The target is a fumarylacetoacetate hydrolase family protein from Pseudomonadota: MKIARFMVQGRTGYGVVIDETGIVEPTADFRSRHPDIRSVLAADATQALARDVAGRPAGFTLDAVMLLPPLAPENKLVCVGINYRKKYPLEGVPPPDPDHIIVFAKHHDAMVGHGEPLELPLGLAAESFDYEGEITLVIGKGGRHIARETALAHVAGCTILNDGSVRGWQKQSLHAGKNFARSGGCGPWIVTADEFGDLGQLSLTTRVNGELRQQTDVGQMIFQPDELIAYISHFTPLHPGDLIATGTPEGAGGSFSPPRFLKAGDHIEISVSGVGTLRNRVGA

The starting design is a 66-residue minibinder: MLNDKEFKKFLKRLLRRAREKGASEEDVEKVRVFMETLWNDGQFYSIDHWARNEDKLVKMILKALR

The two are predicted to dock like this:
């Protein structure tokens, strides 16, 4: 099941995406019990949502709404740094694997939904504006101190992150470089675990203006999803609707020589198998 | 973590050491591109690691240039 968060006529809503063209909102009665996606996940009500929308026609086309990041304002996004081995211009001197899982936060203001323009940074910051495609986990059942052996049972779904980065600022402050307003994308929707199947088989591609820039799968991660969940839940409780972005593979713009940073008008497409494609254009 | 000034100082020292060990200017340029690519790709953990293990990095670089 594909679950989208959206804005229409000045209100926020959620619904089930059908045929990747339409949205079926749950009934008013269902929405009174479960006002947002995180409350559906908290109640373990995704099957009840599927039943509520079954057989009803789409109330909106995707073009009739503004898709939002499928992240509630109350929820957190924890991002993992350096979680793939990458190639650089000097072969034989690989960067070492991290000794520990590296994490940072992205704020809600740093992201736009699918189809919305990314904000090009002002001034010199625009010269190092970069993309990072990331397979992103959606927490269903919450927990703290989650054991690796049970960690994957906490994954209700997946979505996609463009971990937008301003490398010039990131060099001074990781947090600042990762949190420029509207510099990244998240979406297009959540796909529930029953639809995407085996998490271990998910793959990702990133294209910029149609050119393949990134390509990987879950098997290439240095730290696997179960290990990420266990590590993160040690220092913070995971809540229903929290997101974990699992890192980006080789091929971000800064990894090229000369660098291939984003420019106004660039189109970024990040596809995850079984989830869909996150699309954003860099605005002027 | 290294800031821009500390990174530039580290890079300058690394390039000098490569020259002292016989690296050509073409090879020194390969080392510069490598380190600047890591820096531009946000690989700060890796750069911090190498800054703490500079002698090992120099040996690995010279081996890779052969």
């Amino acid at each position: 099941m594909k679950i989208a968060r959206f804005m229409v006529q000045g209100r926020t809503g959620y619904g089930v995406v059908i045929d990747e063209t339409g949205i079926v909102e749950p009934t008013a009665d269902f929405r009174s019990r479960h006002p947002d996606i995180r409350s559906v996940l908290a109640a373990d009500a995704t099957q009840a949502l599927a039943r509520d929308v079954a057989g009803r026609p789409a109330g909106f086309t995707l073009d009739a709404v503004m898709l939002l990041p499928p992240l509630a304002p109350e929820n957190k996004l924890v991002c993992v740094g350096i979680n793939y081995r990458k190639k650089y211009p000097l072969e034989g001197v690989p960067p070492p694997d991290p000794d520990h899982i590296i994490v940072f936060a992205k704020h809600h203001d740093a992201m736009v939904g699918h189809g919305e323009p990314l904000e090009l940074p002002l001034g010199l910051a625009a010269e190092s504006f970069d993309y990072e495609g990331e397979i992103t986990l959606v927490i269903g059942k919450g927990g703290r101190h989650i054991a690796r052996e049970t960690a994957l049972a906490h994954v209700a779904g997946c979505t996609i992150l463009n971990d937008g980065s301003v490398r010039g600022w990131q060099k001074q402050s990781l947090h600042a470089g990762k949190n420029f307003a509207r510099s990244g994308g998240c979406g297009p929707w959540i796909v529930t675990a029953d639809e995407f199947g085996d998490l271990g088989q998910l793959s990702l591609t990133t294209r910029v203006n149609g050119e393949l820039r990134q390509q990987t799968d879950v098997g290439q991660m240095i730290f696997q999803p179960d290990e990420l969940i266990a590590y993160i839940s040690h220092f913070t409780p995971l809540h229903p609707g929290d997101l974990i972005a699992t890192g980006t593979p080789e091929g971000a713009g800064g990894s090229f020589s000369p660098p291939r940073f984003l420019k106004a008008g660039d189109h970024i497409e990040i596809s995850v198998s079984g989830v869909g494609t996150l699309r954003n254009r860099v605005g002027a | 973590m290294l800031n821009d000034k500390e990174f530039k100082k580290f890079l300058k020292r690394l390039l000098r050491r490569a020259r002292e060990k016989g690296a050509s200017e073409e090879d020194v340029e390969k080392v510069r591109v490598f380190m600047e690519t890591l820096w531009n790709d946000g690989q700060f953990y890796s750069i911090d690691h190498w800054a703490r293990n500079e002698d090992k990095l120099v040996k690995m670089i010279l081996k890779a240039l052969r």

The site is mostly loop. A proline-rich stretch of the target, from K86 to D99, presents Y88, P89, L90, V93 and P96 to binder helices 2, 3 and 4. The binder also reaches target G254 and S255, and a helix bearing Q170 and K171. Residues numbered up to 66 here are the binder's, and all higher numbers are the target's. Every structure and binding effect described is computed, not measured.

## Trial 1: position 37

The first substitution is T to M at position 37 in helix 2, where threonine rests against target Y88, P89 and S255. It is predicted to weaken binding, so the starting design remains the reference, the best design so far.

Methionine keeps P89 and S255 and reaches S257, but leaves Y88, as does binder Q43. Poorer packing around that tyrosine is a plausible cause.

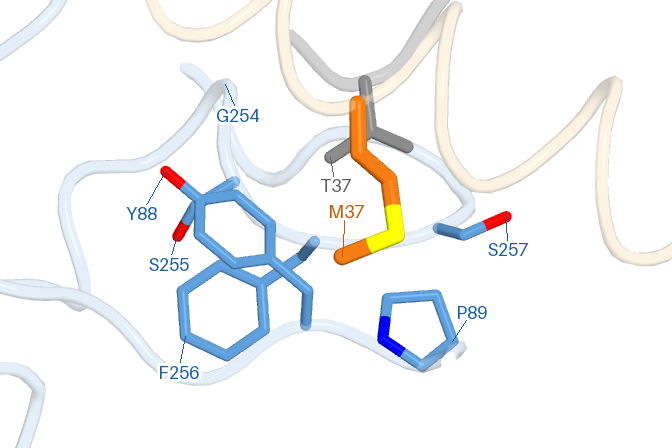
T to M at position 37, with the old side chain in gray, the new in orange, and target residues including Y88, P89 and S255 in blue. In every panel, a dashed line is a polar contact in that particular model; the description keeps to bonds found in a majority of the models.

## Trial 2: position 44

F to N at position 44 replaces a helix 3 ring that lies against target Q170 and K171. The design ranks lower, and phenylalanine stays.

Asparagine hardly reaches either residue. The ring probably covers the aliphatic parts of these long polar side chains in a way a small amide cannot.

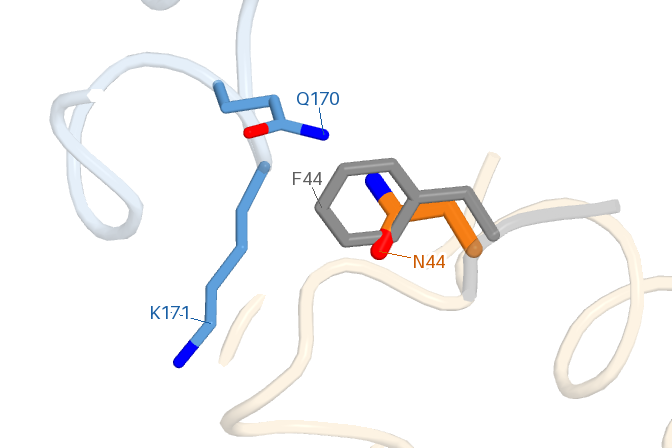
F to N at position 44, beside target Q170 and K171.

## Trial 3: position 43

Q to N at position 43 shortens a residue in the loop after helix 2, where glutamine leans on target Y88. The modelled interaction gets stronger, and this becomes the reference.

Asparagine hydrogen bonds to Y88. Binder W50 also gains contact with V93, P94 and P95, although I61 loses L90. The benefit may come from the new bond or from better seating of helix 3.

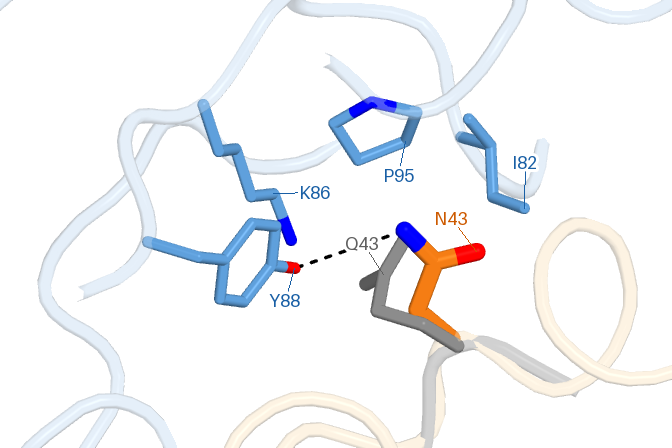
Q to N at position 43, with target I82, K86, Y88 and P95.

## Trial 4: positions 38 and 46

Two substitutions come together: L to E at position 38 in helix 2 and S to R at position 46 in helix 3. Leucine contacts target Y88, while serine only grazes P95 and P96. The result is a large predicted loss, and neither is kept.

Glutamate forms a salt bridge with K86, and arginine meets I82 and P96 and hydrogen bonds to the backbone of Y84 and P96. However, positions 37 and 38 both lose Y88, and F34 loses V93. The new polar bonds may not repay the lost packing and the cost of desolvating two charges, though the blame cannot be divided between the substitutions.

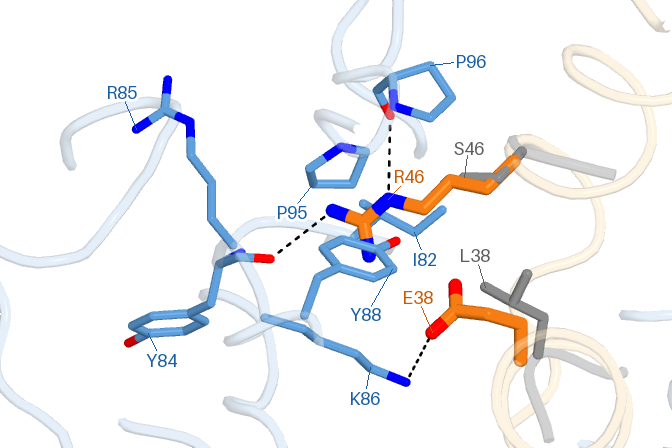
L to E at position 38 and S to R at position 46, among target Y84, K86, Y88 and P96.

## Trial 5: position 34

F to R at position 34 changes a helix 2 residue nestled among target Y88, L90 and V93. The design ranks far lower and is set aside.

Arginine runs along Y88, P89 and L90 but misses V93, and binder T37 loses Y88. A flexible, charged chain seems a poor substitute for a ring in this largely nonpolar spot.

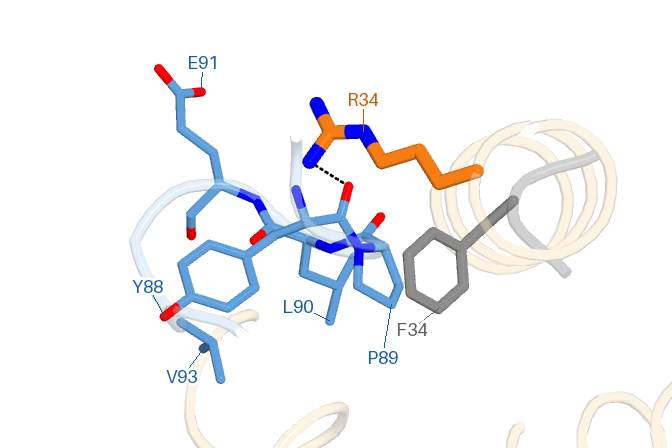
F to R at position 34, with target Y88, P89, L90 and V93.

## Trial 6: position 34

F to H at position 34 replaces the same phenylalanine, again in contact with Y88, L90 and V93. This is predicted to strengthen binding, and H34 joins N43 in the reference.

Histidine preserves all three contacts and adds hydrogen bonds to the backbone of L90 and V93, while binder L38 picks up P95. Loops often leave backbone groups unpaired, and imidazole likely succeeds by engaging them while still packing as a flat ring.

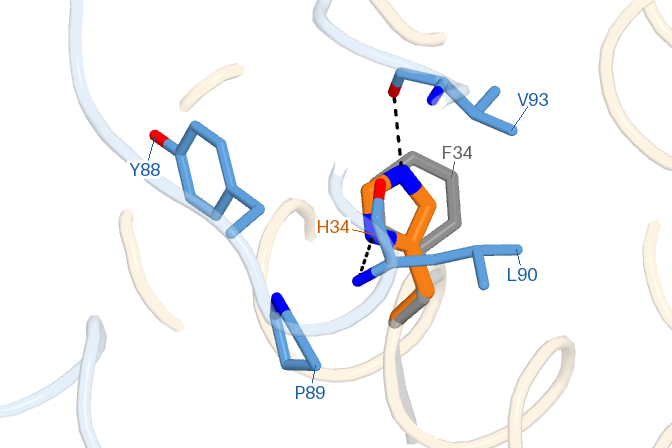
F to H at position 34, with target Y88, P89, L90 and V93.

## Trial 7: positions 33 and 50

This trial combines V to I at position 33 in helix 2 with W to F at position 50 in helix 3. Valine touches target P89, and tryptophan spans V93 through P96. The ranking is essentially unchanged, so the reference stands.

Isoleucine still meets P89, and phenylalanine gives up only P94. Both conservative substitutions appear tolerated, although opposing effects could be cancelling.

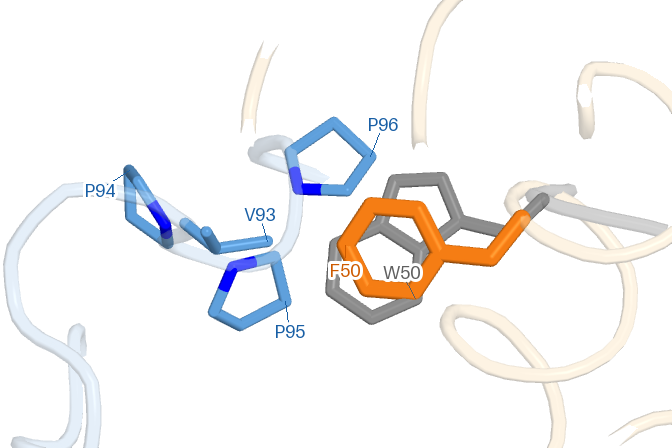
W to F at position 50, along target V93, P94, P95 and P96.

## Trial 8: position 38

L to W at position 38 enlarges a side chain that now touches target Y88 and P95. The modelled interaction gets weaker, and leucine is retained.

Tryptophan lies against P94 and P95 and leaves Y88, which also loses its packing with binder D41. Contacts appear elsewhere, but the indole may be too bulky to sit beside the tyrosine.

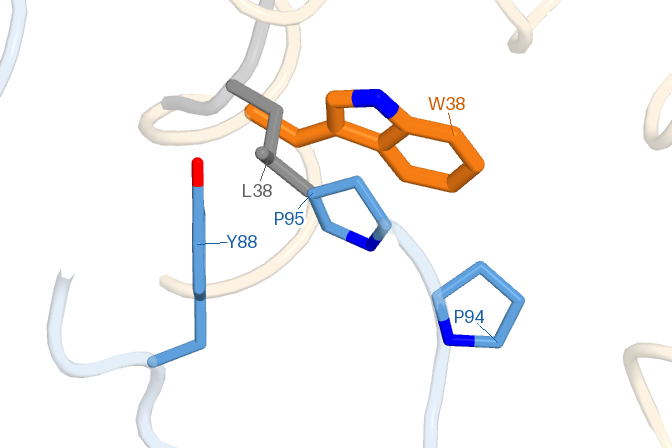
L to W at position 38, near target Y88, P94 and P95.

## Trial 9: positions 38 and 46

Here L to I at position 38 accompanies S to A at position 46. Leucine contacts target Y88 and P95, and serine by now rests on P95. The pair brings a predicted gain, and both enter the reference.

Isoleucine holds Y88 alone, alanine keeps P95, and binder N43 gains I82 while N40 loses P259. Alanine favors helices and suits a nonpolar proline ring, and isoleucine may fit more neatly against Y88, but neither contribution is isolated.

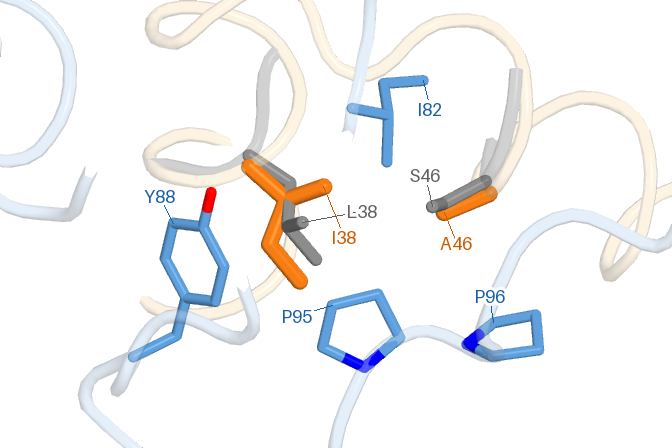
L to I at position 38 and S to A at position 46, with target I82, Y88, P95 and P96.

## Trial 10: positions 38 and 42

I to M at position 38 is paired with G to N at position 42. Isoleucine sits on target Y88, and the loop glycine scarcely reaches R167 and Q170. This design ranks lower, and both substitutions are dropped.

Methionine contacts Y88 and P95, and asparagine settles against R167 and Q170. Hydrogen bonds appear elsewhere, but binder N40 loses its bond to K171 and its contact with G254, and W50 loses V93. Replacing glycine may strain the turn, or methionine may cost more to immobilize; the trial cannot distinguish these.

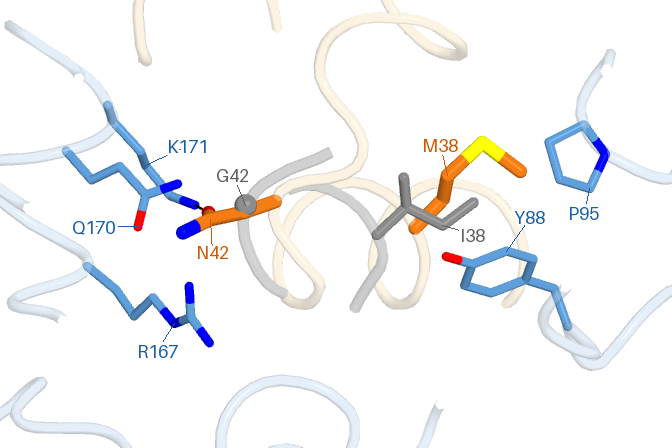
I to M at position 38 and G to N at position 42, with target Y88, P95, R167 and Q170.

## Trial 11: position 60

M to G at position 60 removes a helix 4 side chain that touches target V93. Binding is predicted to weaken, so methionine stays.

Glycine makes almost no contact with the valine. The lost hydrophobic cover probably matters, and glycine may also loosen the helix.

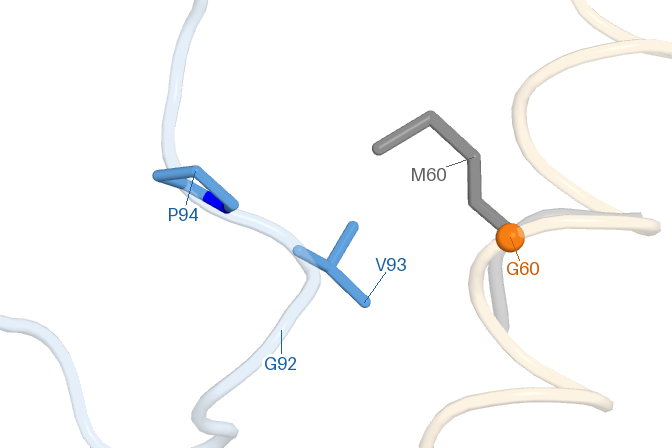
M to G at position 60, opposite target G92, V93 and P94.

## Trial 12: positions 34 and 60

The substitutions are H to S at position 34 and M to Q at position 60. Histidine contacts target Y88, L90 and V93, bonding to the backbone of the latter two, and methionine touches V93. A predicted loss follows, leaving the reference as it is.

Serine touches P89 and L90 and keeps the L90 hydrogen bond, but loses Y88 and V93. Glutamine still reaches V93, while binder A64 loses L90. The missing ring is a reasonable suspect, though added polarity at position 60 could contribute.

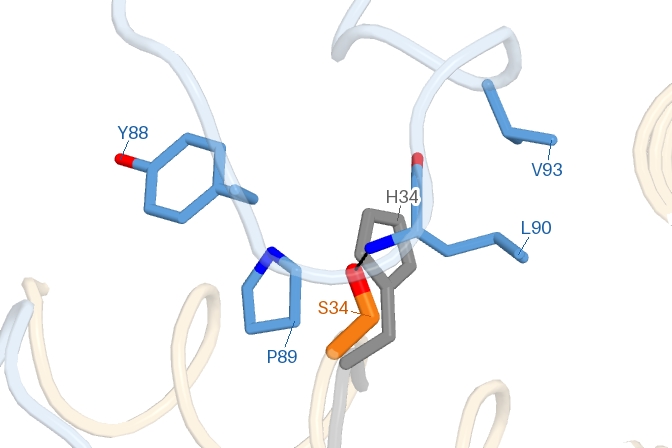
H to S at position 34, with target Y88, P89, L90 and V93.

## Trial 13: position 3

N to T at position 3 alters the binder's N-terminal loop, where asparagine just brushes target K171. The two designs rank about level, and asparagine remains.

Threonine is similarly peripheral, which likely explains the indifference.

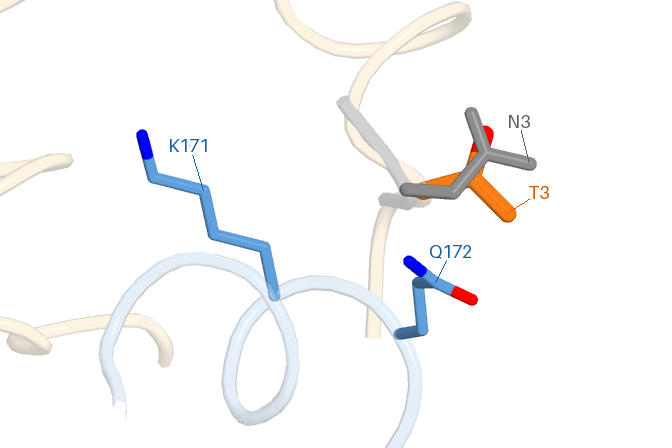
N to T at position 3, near target K171 and Q172.

## Trial 14: position 37

T to L at position 37 replaces the threonine lying against target Y88, P89 and S255. Predicted binding holds steady, and the substitution is not adopted.

Leucine keeps all three and adds F256 and S257. Binder K30 and H34 gain contacts too, while V33 loses P89 and D41 its packing with Y88. Keeping its own hold on Y88 may be why leucine is tolerated where methionine is not, although the surrounding design differs.

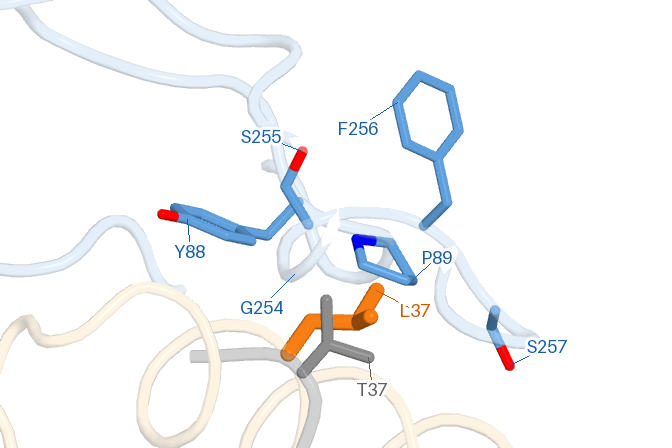
T to L at position 37, with target Y88, P89, S255, F256 and S257.

## Trial 15: position 43

N to Q at position 43 restores the original residue at a point where asparagine rests on target I82 and no longer bonds to Y88. The modelled interaction is about as strong as before, so N43 stays.

Now glutamine makes the hydrogen bond to Y88. The advantage of asparagine in trial 3 therefore seems to depend on its neighbors, and that bond alone does not explain both results.

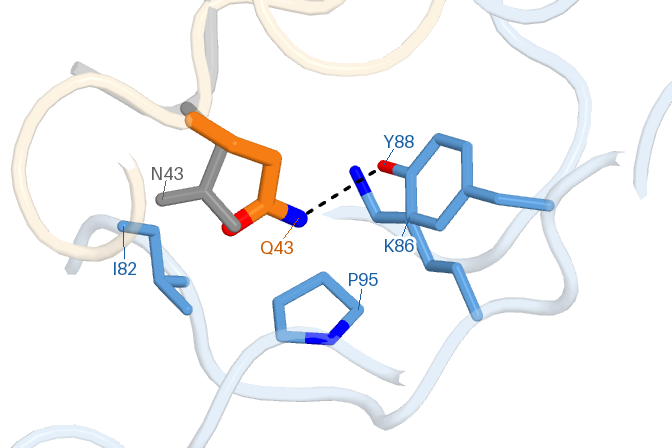
N to Q at position 43, with target I82, K86, Y88 and P95.

## The final design and what the target wants

The best design overall is the one from trial 9: MLNDKEFKKFLKRLLRRAREKGASEEDVEKVRVHMETIWNDGNFYAIDHWARNEDKLVKMILKALR

It carries H34, I38, N43 and A46 and ranks far higher than the start, with an interface that is predicted with confidence.

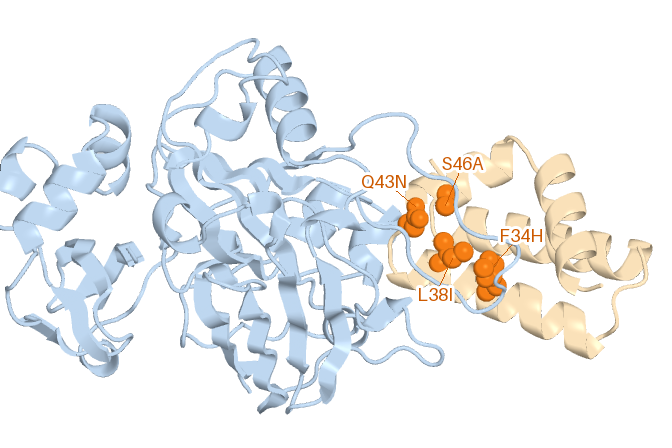
The final complex, with the target pale blue, the binder pale orange and the substituted side chains as orange spheres.

The predictions favor a close fit to the target loop from Y88 to P96. Binder position 34 does best with histidine, a ring that both packs and bonds to backbone. Positions 37 and 38 favor moderately sized, uncharged side chains that stay on Y88: threonine or leucine at 37, and isoleucine at 38 in combination with alanine at 46. Phenylalanine at 44 and methionine at 60 are worth keeping, while either amide serves at 43 in the final setting, and either tested aromatic appears acceptable at 50. Binder N40, D41 and Y45 supply polar links to target K171, K86 and D99 respectively, though no trial tests them.

The predictions disfavor arginine at 34, methionine at 37, tryptophan at 38, and stripping the nonpolar cover from 44 or 60. They also disfavor the pairs E38 with R46, M38 with N42, and S34 with Q60. Added contacts, even a salt bridge, bring no predicted gain in these trials when existing packing on Y88 or V93 is given up with no new bond to those residues.